The target was the ZU5 domain of human SH3 domain-binding protein 4.

Target sequence: TNIVCKLDSSGGAVQLPDTSISIHVPEGHVAPGETQQISMKALLDPPLELNSDRSCSISPVLEVKLSNLEVKTSIILEMKVSAEIKNDLFSKSTVGLQCLRSDSKEGPYVSVPLNCSCGDTVQAQLHNLEPCMYVAVV

Starting minibinder: DEEAAMAAELPEILKELKKEGSDDEDAQMAIVLINTFLYFRKNAKGLRRFRRNIYRRIMRLIRRYRRKRN

Here is the predicted structure of the unmutated complex.
Amino acid sequence: TNIVCKLDSSGGAVQLPDTSISIHVPEGHVAPGETQQISMKALLDPPLELNSDRSCSISPVLEVKLSNLEVKTSIILEMKVSAEIKNDLFSKSTVGLQCLRSDSKEGPYVSVPLNCSCGDTVQAQLHNLEPCMYVAVV
Amino acid sequence: DEEAAMAAELPEILKELKKEGSDDEDAQMAIVLINTFLYFRKNAKGLRRFRRNIYRRIMRLIRRYRRKRN
Repeated sequence: TNIVCKLDSSGGAVQLPDTSISIHVPEGHVAPGETQQISMKALLDPPLELNSDRSCSISPVLEVKLSNLEVKTSIILEMKVSAEIKNDLFSKSTVGLQCLRSDSKEGPYVSVPLNCSCGDTVQAQLHNLEPCMYVAVV
Repeated sequence: DEEAAMAAELPEILKELKKEGSDDEDAQMAIVLINTFLYFRKNAKGLRRFRRNIYRRIMRLIRRYRRKRN
């Protein structure tokens, strides 16, 4: 499952087909007259380290690529997850929601800050605009 | 089909885990993953292999939880 989309300075949203996973690109992220190409692909064979005793992936691993690295604004990765997951996290500190990134499919995966988590939605800013992998874990 | 059988049994397991295992870490993770499986089954039809991987993890956690109660 993948998508490749071209955007201009007006921005927009890029959604992975048949999923609730999207990238939101603000107006002005590139200069007028410039374009951005965003590629997003779901990798369905997660590395073993993401499924340990203390963590499990709750999203596919997403490979994200940008053609234009001179980005002037934040670009947001958004994933919808079950609201029941967030309710359970409020009651216990041992199960935490994280977004992880890696420069390669094999890792290492490191935590990135969540921009917002409201309702059934998890958002993270894209970090290091070089091609990389993102995954939500608990 | 195989995934329909998985989806049919999980709601009863979820009830059991919420009632009897709410303070067990394996039960808590299984609850999270069951909710994840059911959510993506309803809302993301194109990710069948991802859901199957989630199911395998659910069953591992449930087996471990039940072993601890014995």

All structures and effects on binding were predicted by computer, not measured.

The first mutant changed the binder's M to E at position 29, which lay against target C56 and V138, and Y to F at position 39, against target K80, V81 and S82. The pair was predicted to be neutral. Binder E29 lost target V138 while F39 added target T121, perhaps an even trade. The starting design remained the incumbent.

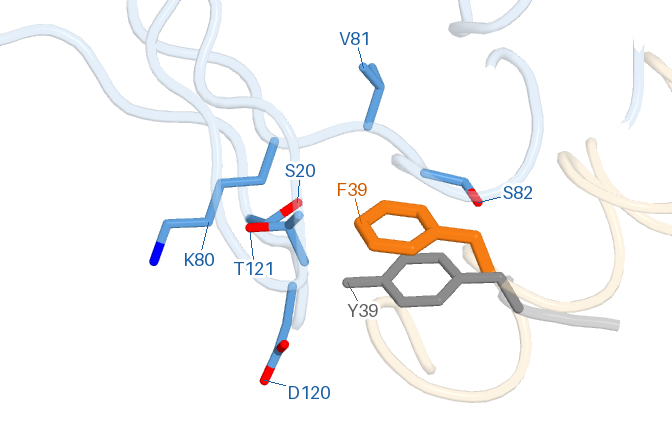
Y to F at position 39, old side chain gray and new orange, with target K80, V81 and S82 in blue. The close-ups each come from a single predicted structure, whose polar contacts are dashed; only those that persist from model to model count as bonds in the text.

Next came A to E at position 44, a loop site touching target T19, and F to M at position 50, over target I58, S59 and P60. Predicted to be slightly beneficial, this mutant became the incumbent. Methionine kept the same partners, while glutamate added hydrogen bonds to the side chain and backbone of target S20, a plausible source of the gain.

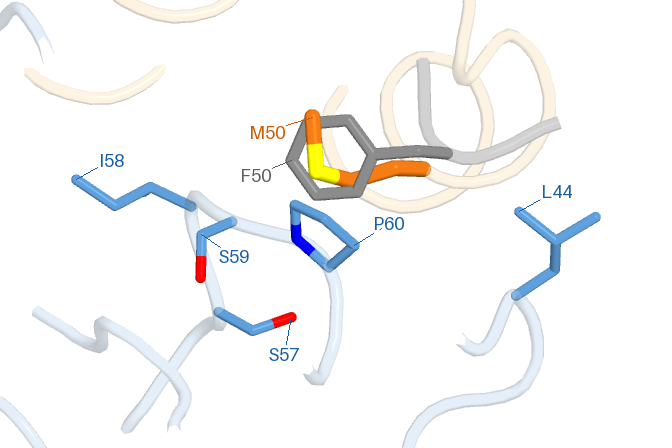
F to M at position 50, beside target I58, S59 and P60.

V to I at position 32, which touched target L89, accompanied K to P at position 45, whose backbone bonded to target D18. The prediction was deleterious. Isoleucine reached target I85, D88 and V95, but the loop's hydrogen bond disappeared, possibly because proline constrains the backbone and lacks an amide hydrogen.

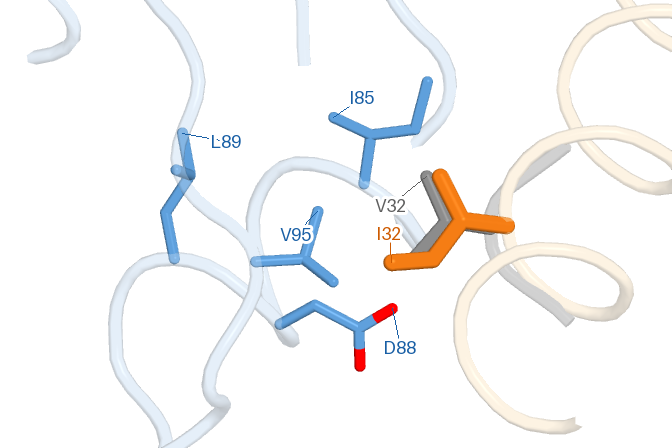
V to I at position 32, among target I85, L89 and V95.

Helix 3 received N to W at position 53, R to L at position 57 and R to K at position 64. The old residues respectively grazed target P46, bonded to the backbone of target S52 and S55, and paired with target D53. The set was predicted to be neutral. Lysine kept the salt bridge, and tryptophan's contacts with target N51 and C56 may have offset the lost backbone bonds.

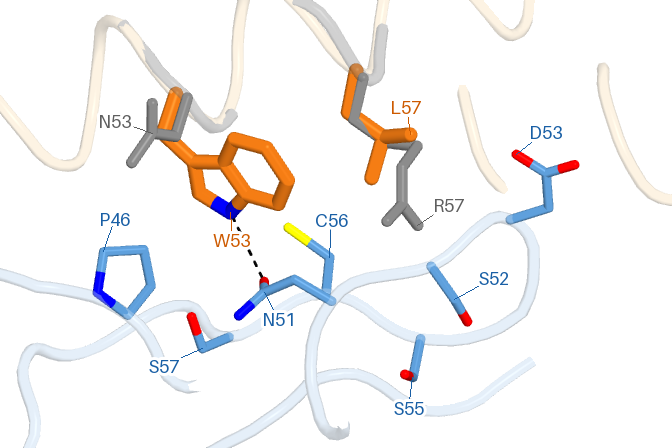
R to L at position 57 and N to W at position 53, near target N51 and C56.

Another mutant combined K to S at position 18, M to W at position 29 and G to N at position 46, replacing a salt bridge to target E84, packing against target V95 and V138, and a faint touch on target D18. It was predicted to be deleterious. No reliable placement emerged, so contacts could not explain why.

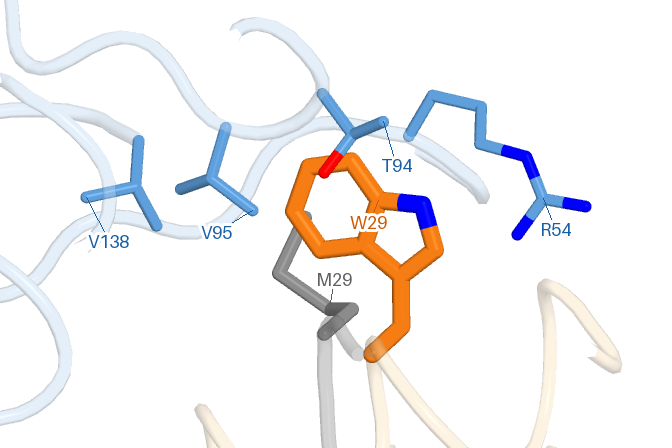
M to W at position 29, with target V95 and V138.

F to L at position 40, resting on target I58, came with K to R at position 45, bonded to target D18. Their predicted effect was neutral. Leucine only brushed target I58, and arginine preserved the bond, presumably because it ran through the backbone.

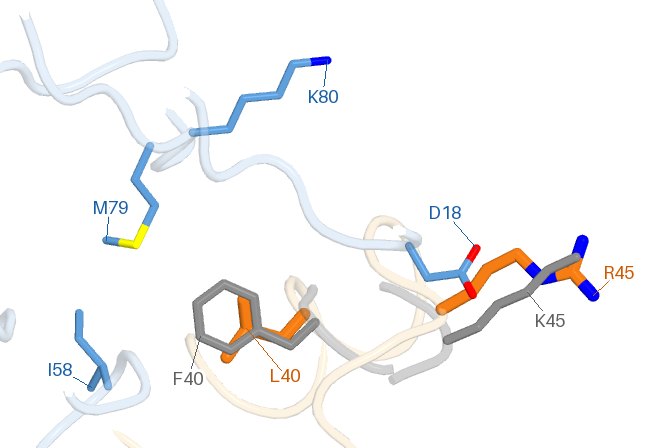
K to R at position 45 and F to L at position 40, near target D18 and I58.

L to Q at position 47, against target T19 and P60, was paired with R to Y at position 57, bonded to target S52 and S55. This too was predicted to be neutral. Glutamine retained both partners, and tyrosine found a possibly compensating bond to the backbone of target R54.

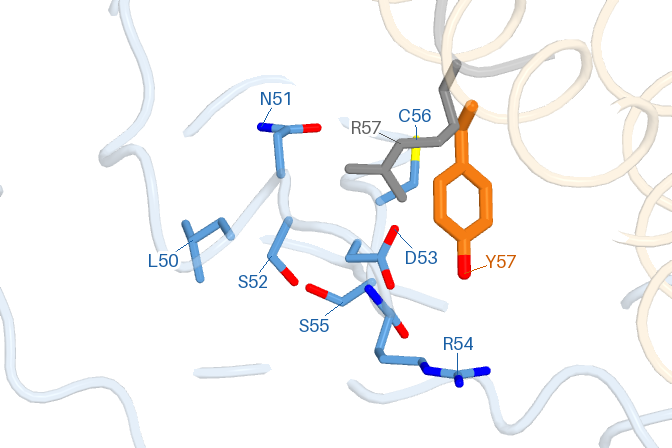
R to Y at position 57, beside target R54, S55 and C56.

V to I at position 32, against target L89, joined Y to D at position 39, against target K80 and S82, and L to F at position 61, which had no steady partner. The combination was predicted to be beneficial and became the incumbent. Isoleucine met target E84, I85 and V95, aspartate kept target S82, and phenylalanine reached target D53. Broader packing may have helped, though no single mutation could be credited.

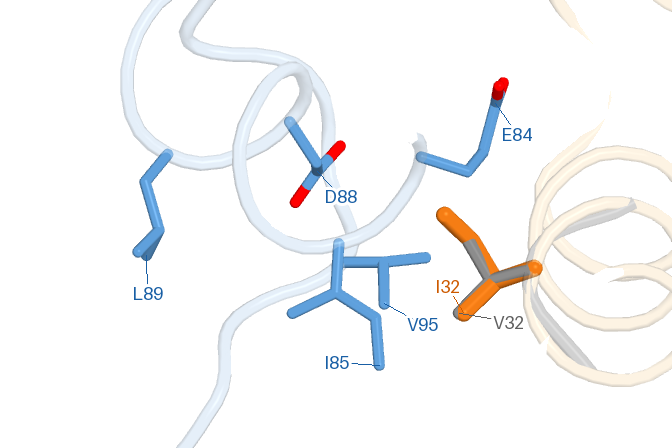
V to I at position 32, among target E84, I85 and V95.

E to Q at position 44 and R to Y at position 57 altered residues bonded to target S20 and to target S52 and S55, respectively. A deleterious effect was predicted. The binder shifted, with glutamine keeping its bonds but losing its packing, and tyrosine packing without hydrogen bonds. Either loss could have mattered.

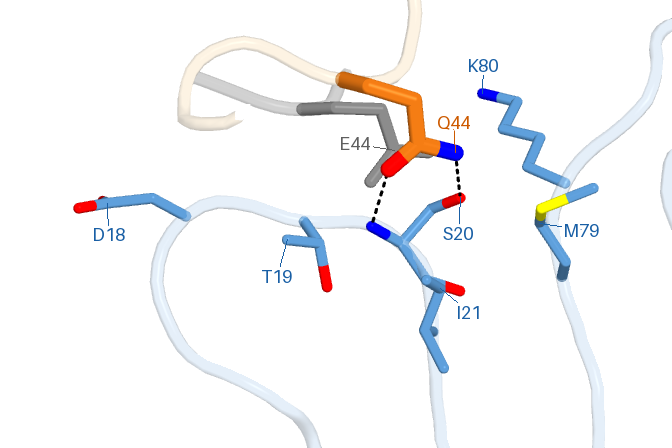
E to Q at position 44, near target T19 and S20.

L to V at position 33 and R to F at position 57 replaced two residues lying on target C56. The mutant was predicted to be deleterious. The shorter valine no longer reached that cysteine, and phenylalanine packed there without arginine's hydrogen bonds, probably loosening the patch.

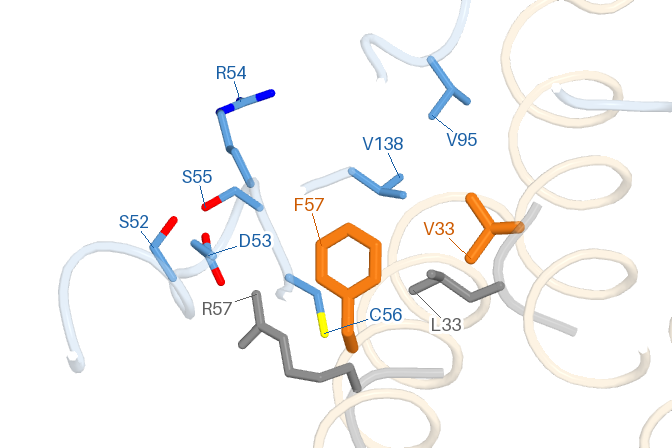
R to F at position 57 and L to V at position 33, around target C56.

E to L at position 25, which grazed target R54, came with F to Q at position 40, against target I58 and M79. The prediction was beneficial, making this the incumbent. Leucine made only glancing contacts, whereas glutamine bonded to the backbone of target I58. Satisfying that polar group was a plausible advantage, although the mutations were not separated.

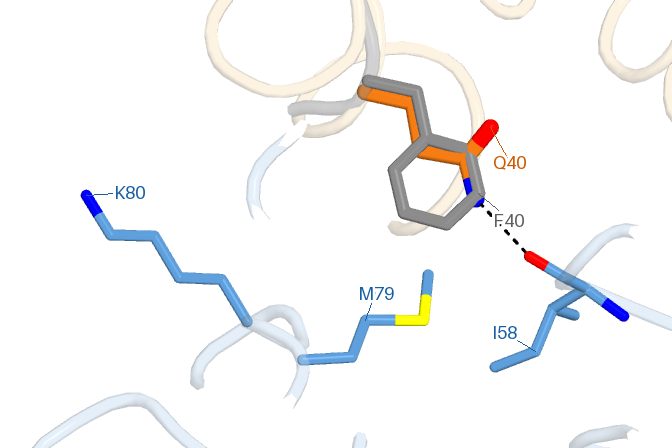
F to Q at position 40, beside target I58 and M79.

I to L at position 32, against target I85, L89 and V95, accompanied R to Q at position 57, bonded to target N51, S52 and S55. Together they were predicted to be neutral. Leucine kept similar hydrophobic packing, and a new bond from binder R60 to target S52 may have offset those lost at position 57.

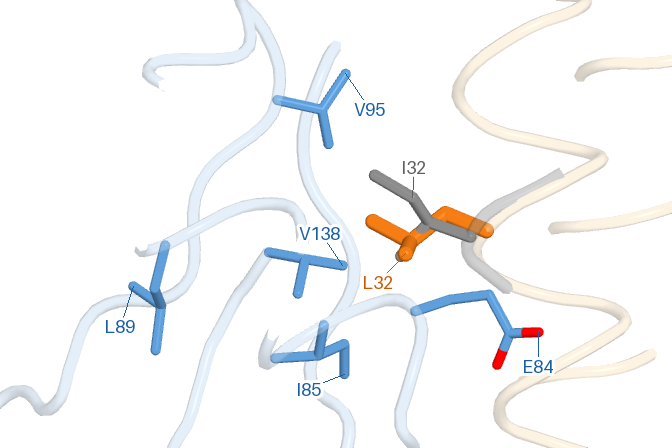
I to L at position 32, among target I85, V95 and V138.

Helix 2 received M to K at position 29, L to H at position 33 and N to Y at position 35, where the old residues together covered target V95, V138, C56 and E84. The predicted effect was strongly deleterious. The binder shifted, with lysine pairing with target D53 and binder Q40 losing its backbone bond. Polar replacements may have pulled the helix out of register.

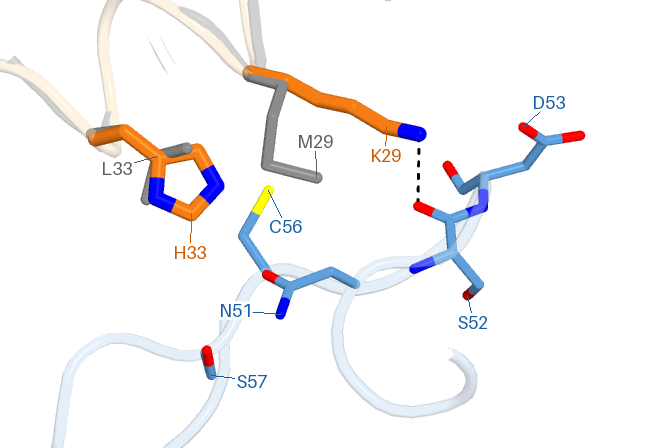
M to K at position 29 and L to H at position 33, near target D53 and C56, with the old binder overlaid on the new pose.

K to R at position 45, bonded to target D18, was combined with M to Q at position 50, over target I58 through P60. The mutant was predicted to be neutral. Both sets of contacts survived, and glutamine, probably fitting because it resembles methionine in length, also bonded to the backbone of target S57.

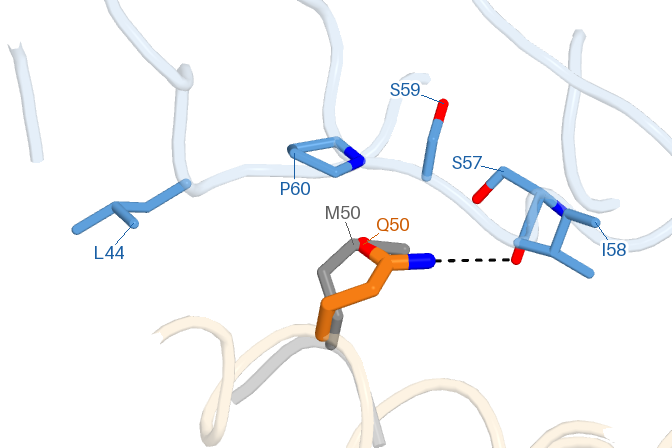
M to Q at position 50, beside target S57 through P60.

L to D at position 25, E to W at position 44 and M to K at position 50 replaced, respectively, a peripheral residue near target V95, the partner of target S20 and the cover over target I58 through P60. They were predicted to be strongly deleterious, and no dependable pose remained. Lost hydrogen bonds or a buried charge were possible causes.

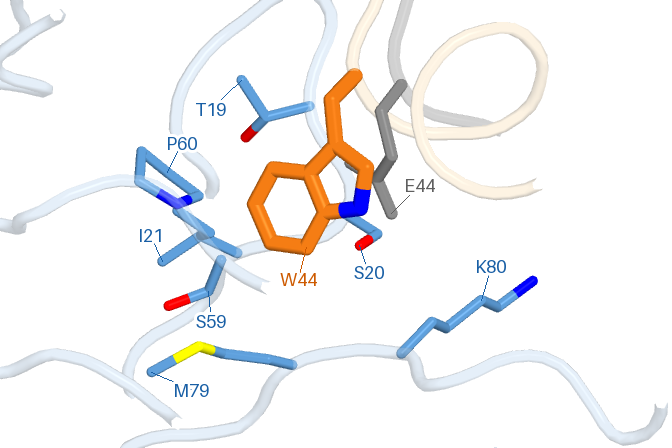
E to W at position 44, with target T19 and S20.

The loop then took E to T at position 44 and G to K at position 46, sites bonded to target S20 and D18. Again the prediction was strongly deleterious, with the binder's placement uncertain. The loop may have needed glutamate's reach, glycine's flexibility or both.

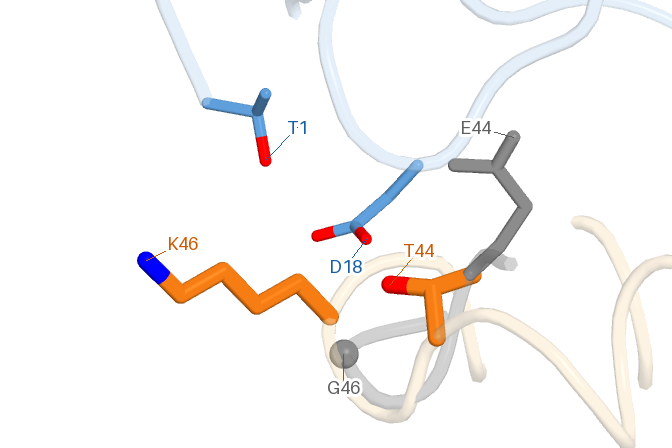
E to T at position 44 and G to K at position 46, with target T1 and D18 and the old binder overlaid on the new pose.

K to Y at position 45, bonded to target D18, came with R to K at position 64, paired with target D53. This mutant was predicted to be strongly deleterious, leaving no trustworthy contacts to interpret. The earlier tolerance of binder K64 cast suspicion on tyrosine, though the background had differed.

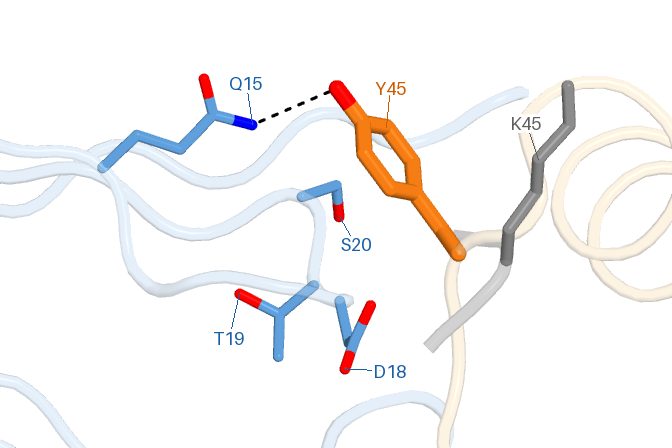
K to Y at position 45, with target D18 and T19.

R to T at position 57 and R to N at position 64 removed arginines gripping the target loop from N51 to S55. The pair was predicted to be deleterious. Threonine retained only target C56 and asparagine had no steady partner, suggesting that both were too short to replace the polar contacts.

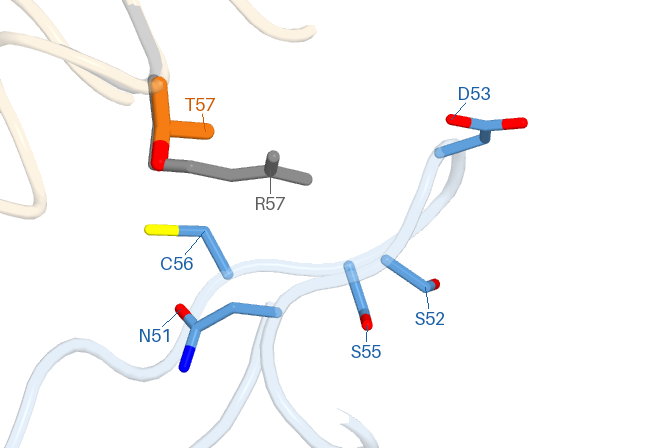
R to T at position 57, near target N51, S52 and C56.

D to E at position 39, against target S82, accompanied N to W at position 43, which touched target K80 and shared a backbone bond with target S20. A strongly deleterious effect was predicted. Tryptophan packed on both partners but lost the bond, while glutamate approached target D120, probably adding charge repulsion.

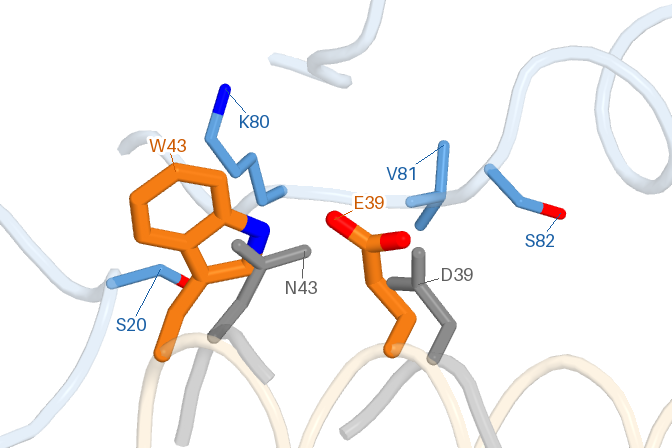
N to W at position 43 and D to E at position 39, near target S20, K80 and S82.

The best design thus carried the new residues L25, I32, D39, Q40, E44, M50 and F61. Together they were predicted to be strongly beneficial relative to the start, with moderate confidence in the modelled interface.

Final sequence: DEEAAMAAELPEILKELKKEGSDDLDAQMAIILINTFLDQRKNEKGLRRMRRNIYRRIMRFIRRYRRKRN

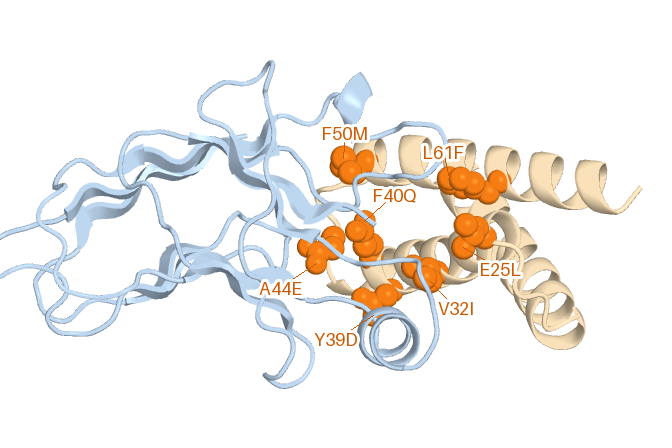
The final complex, target pale blue and binder pale orange, with mutated side chains as orange spheres.

The predictions favored hydrophobic side chains at binder positions 29, 32 and 33, facing target C56, I85, V95 and V138, although glutamate at 29 was tolerated once. Around target I58 through P60, they favored a hydrogen-bonding glutamine at binder position 40 and accepted uncharged methionine or glutamine at 50. Against target D18 through S20, they favored backbone bonds from binder N43, K45 and G46, with glutamate at 44 and arginine an acceptable alternative at 45. The target loop from N51 to S55 suited long hydrogen-bond donors and positive charge, supplied by binder R57, R60 and R64 with F61 alongside, though R57 was sometimes replaceable.

The choices to avoid, each seen only alongside other mutations, were proline or bulky aromatics across binder positions 43 to 45, replacement of E44 or G46, lysine at 50, polar residues at both 29 and 33, shortening both R57 and R64, and a longer acid at 39 reaching toward target D120.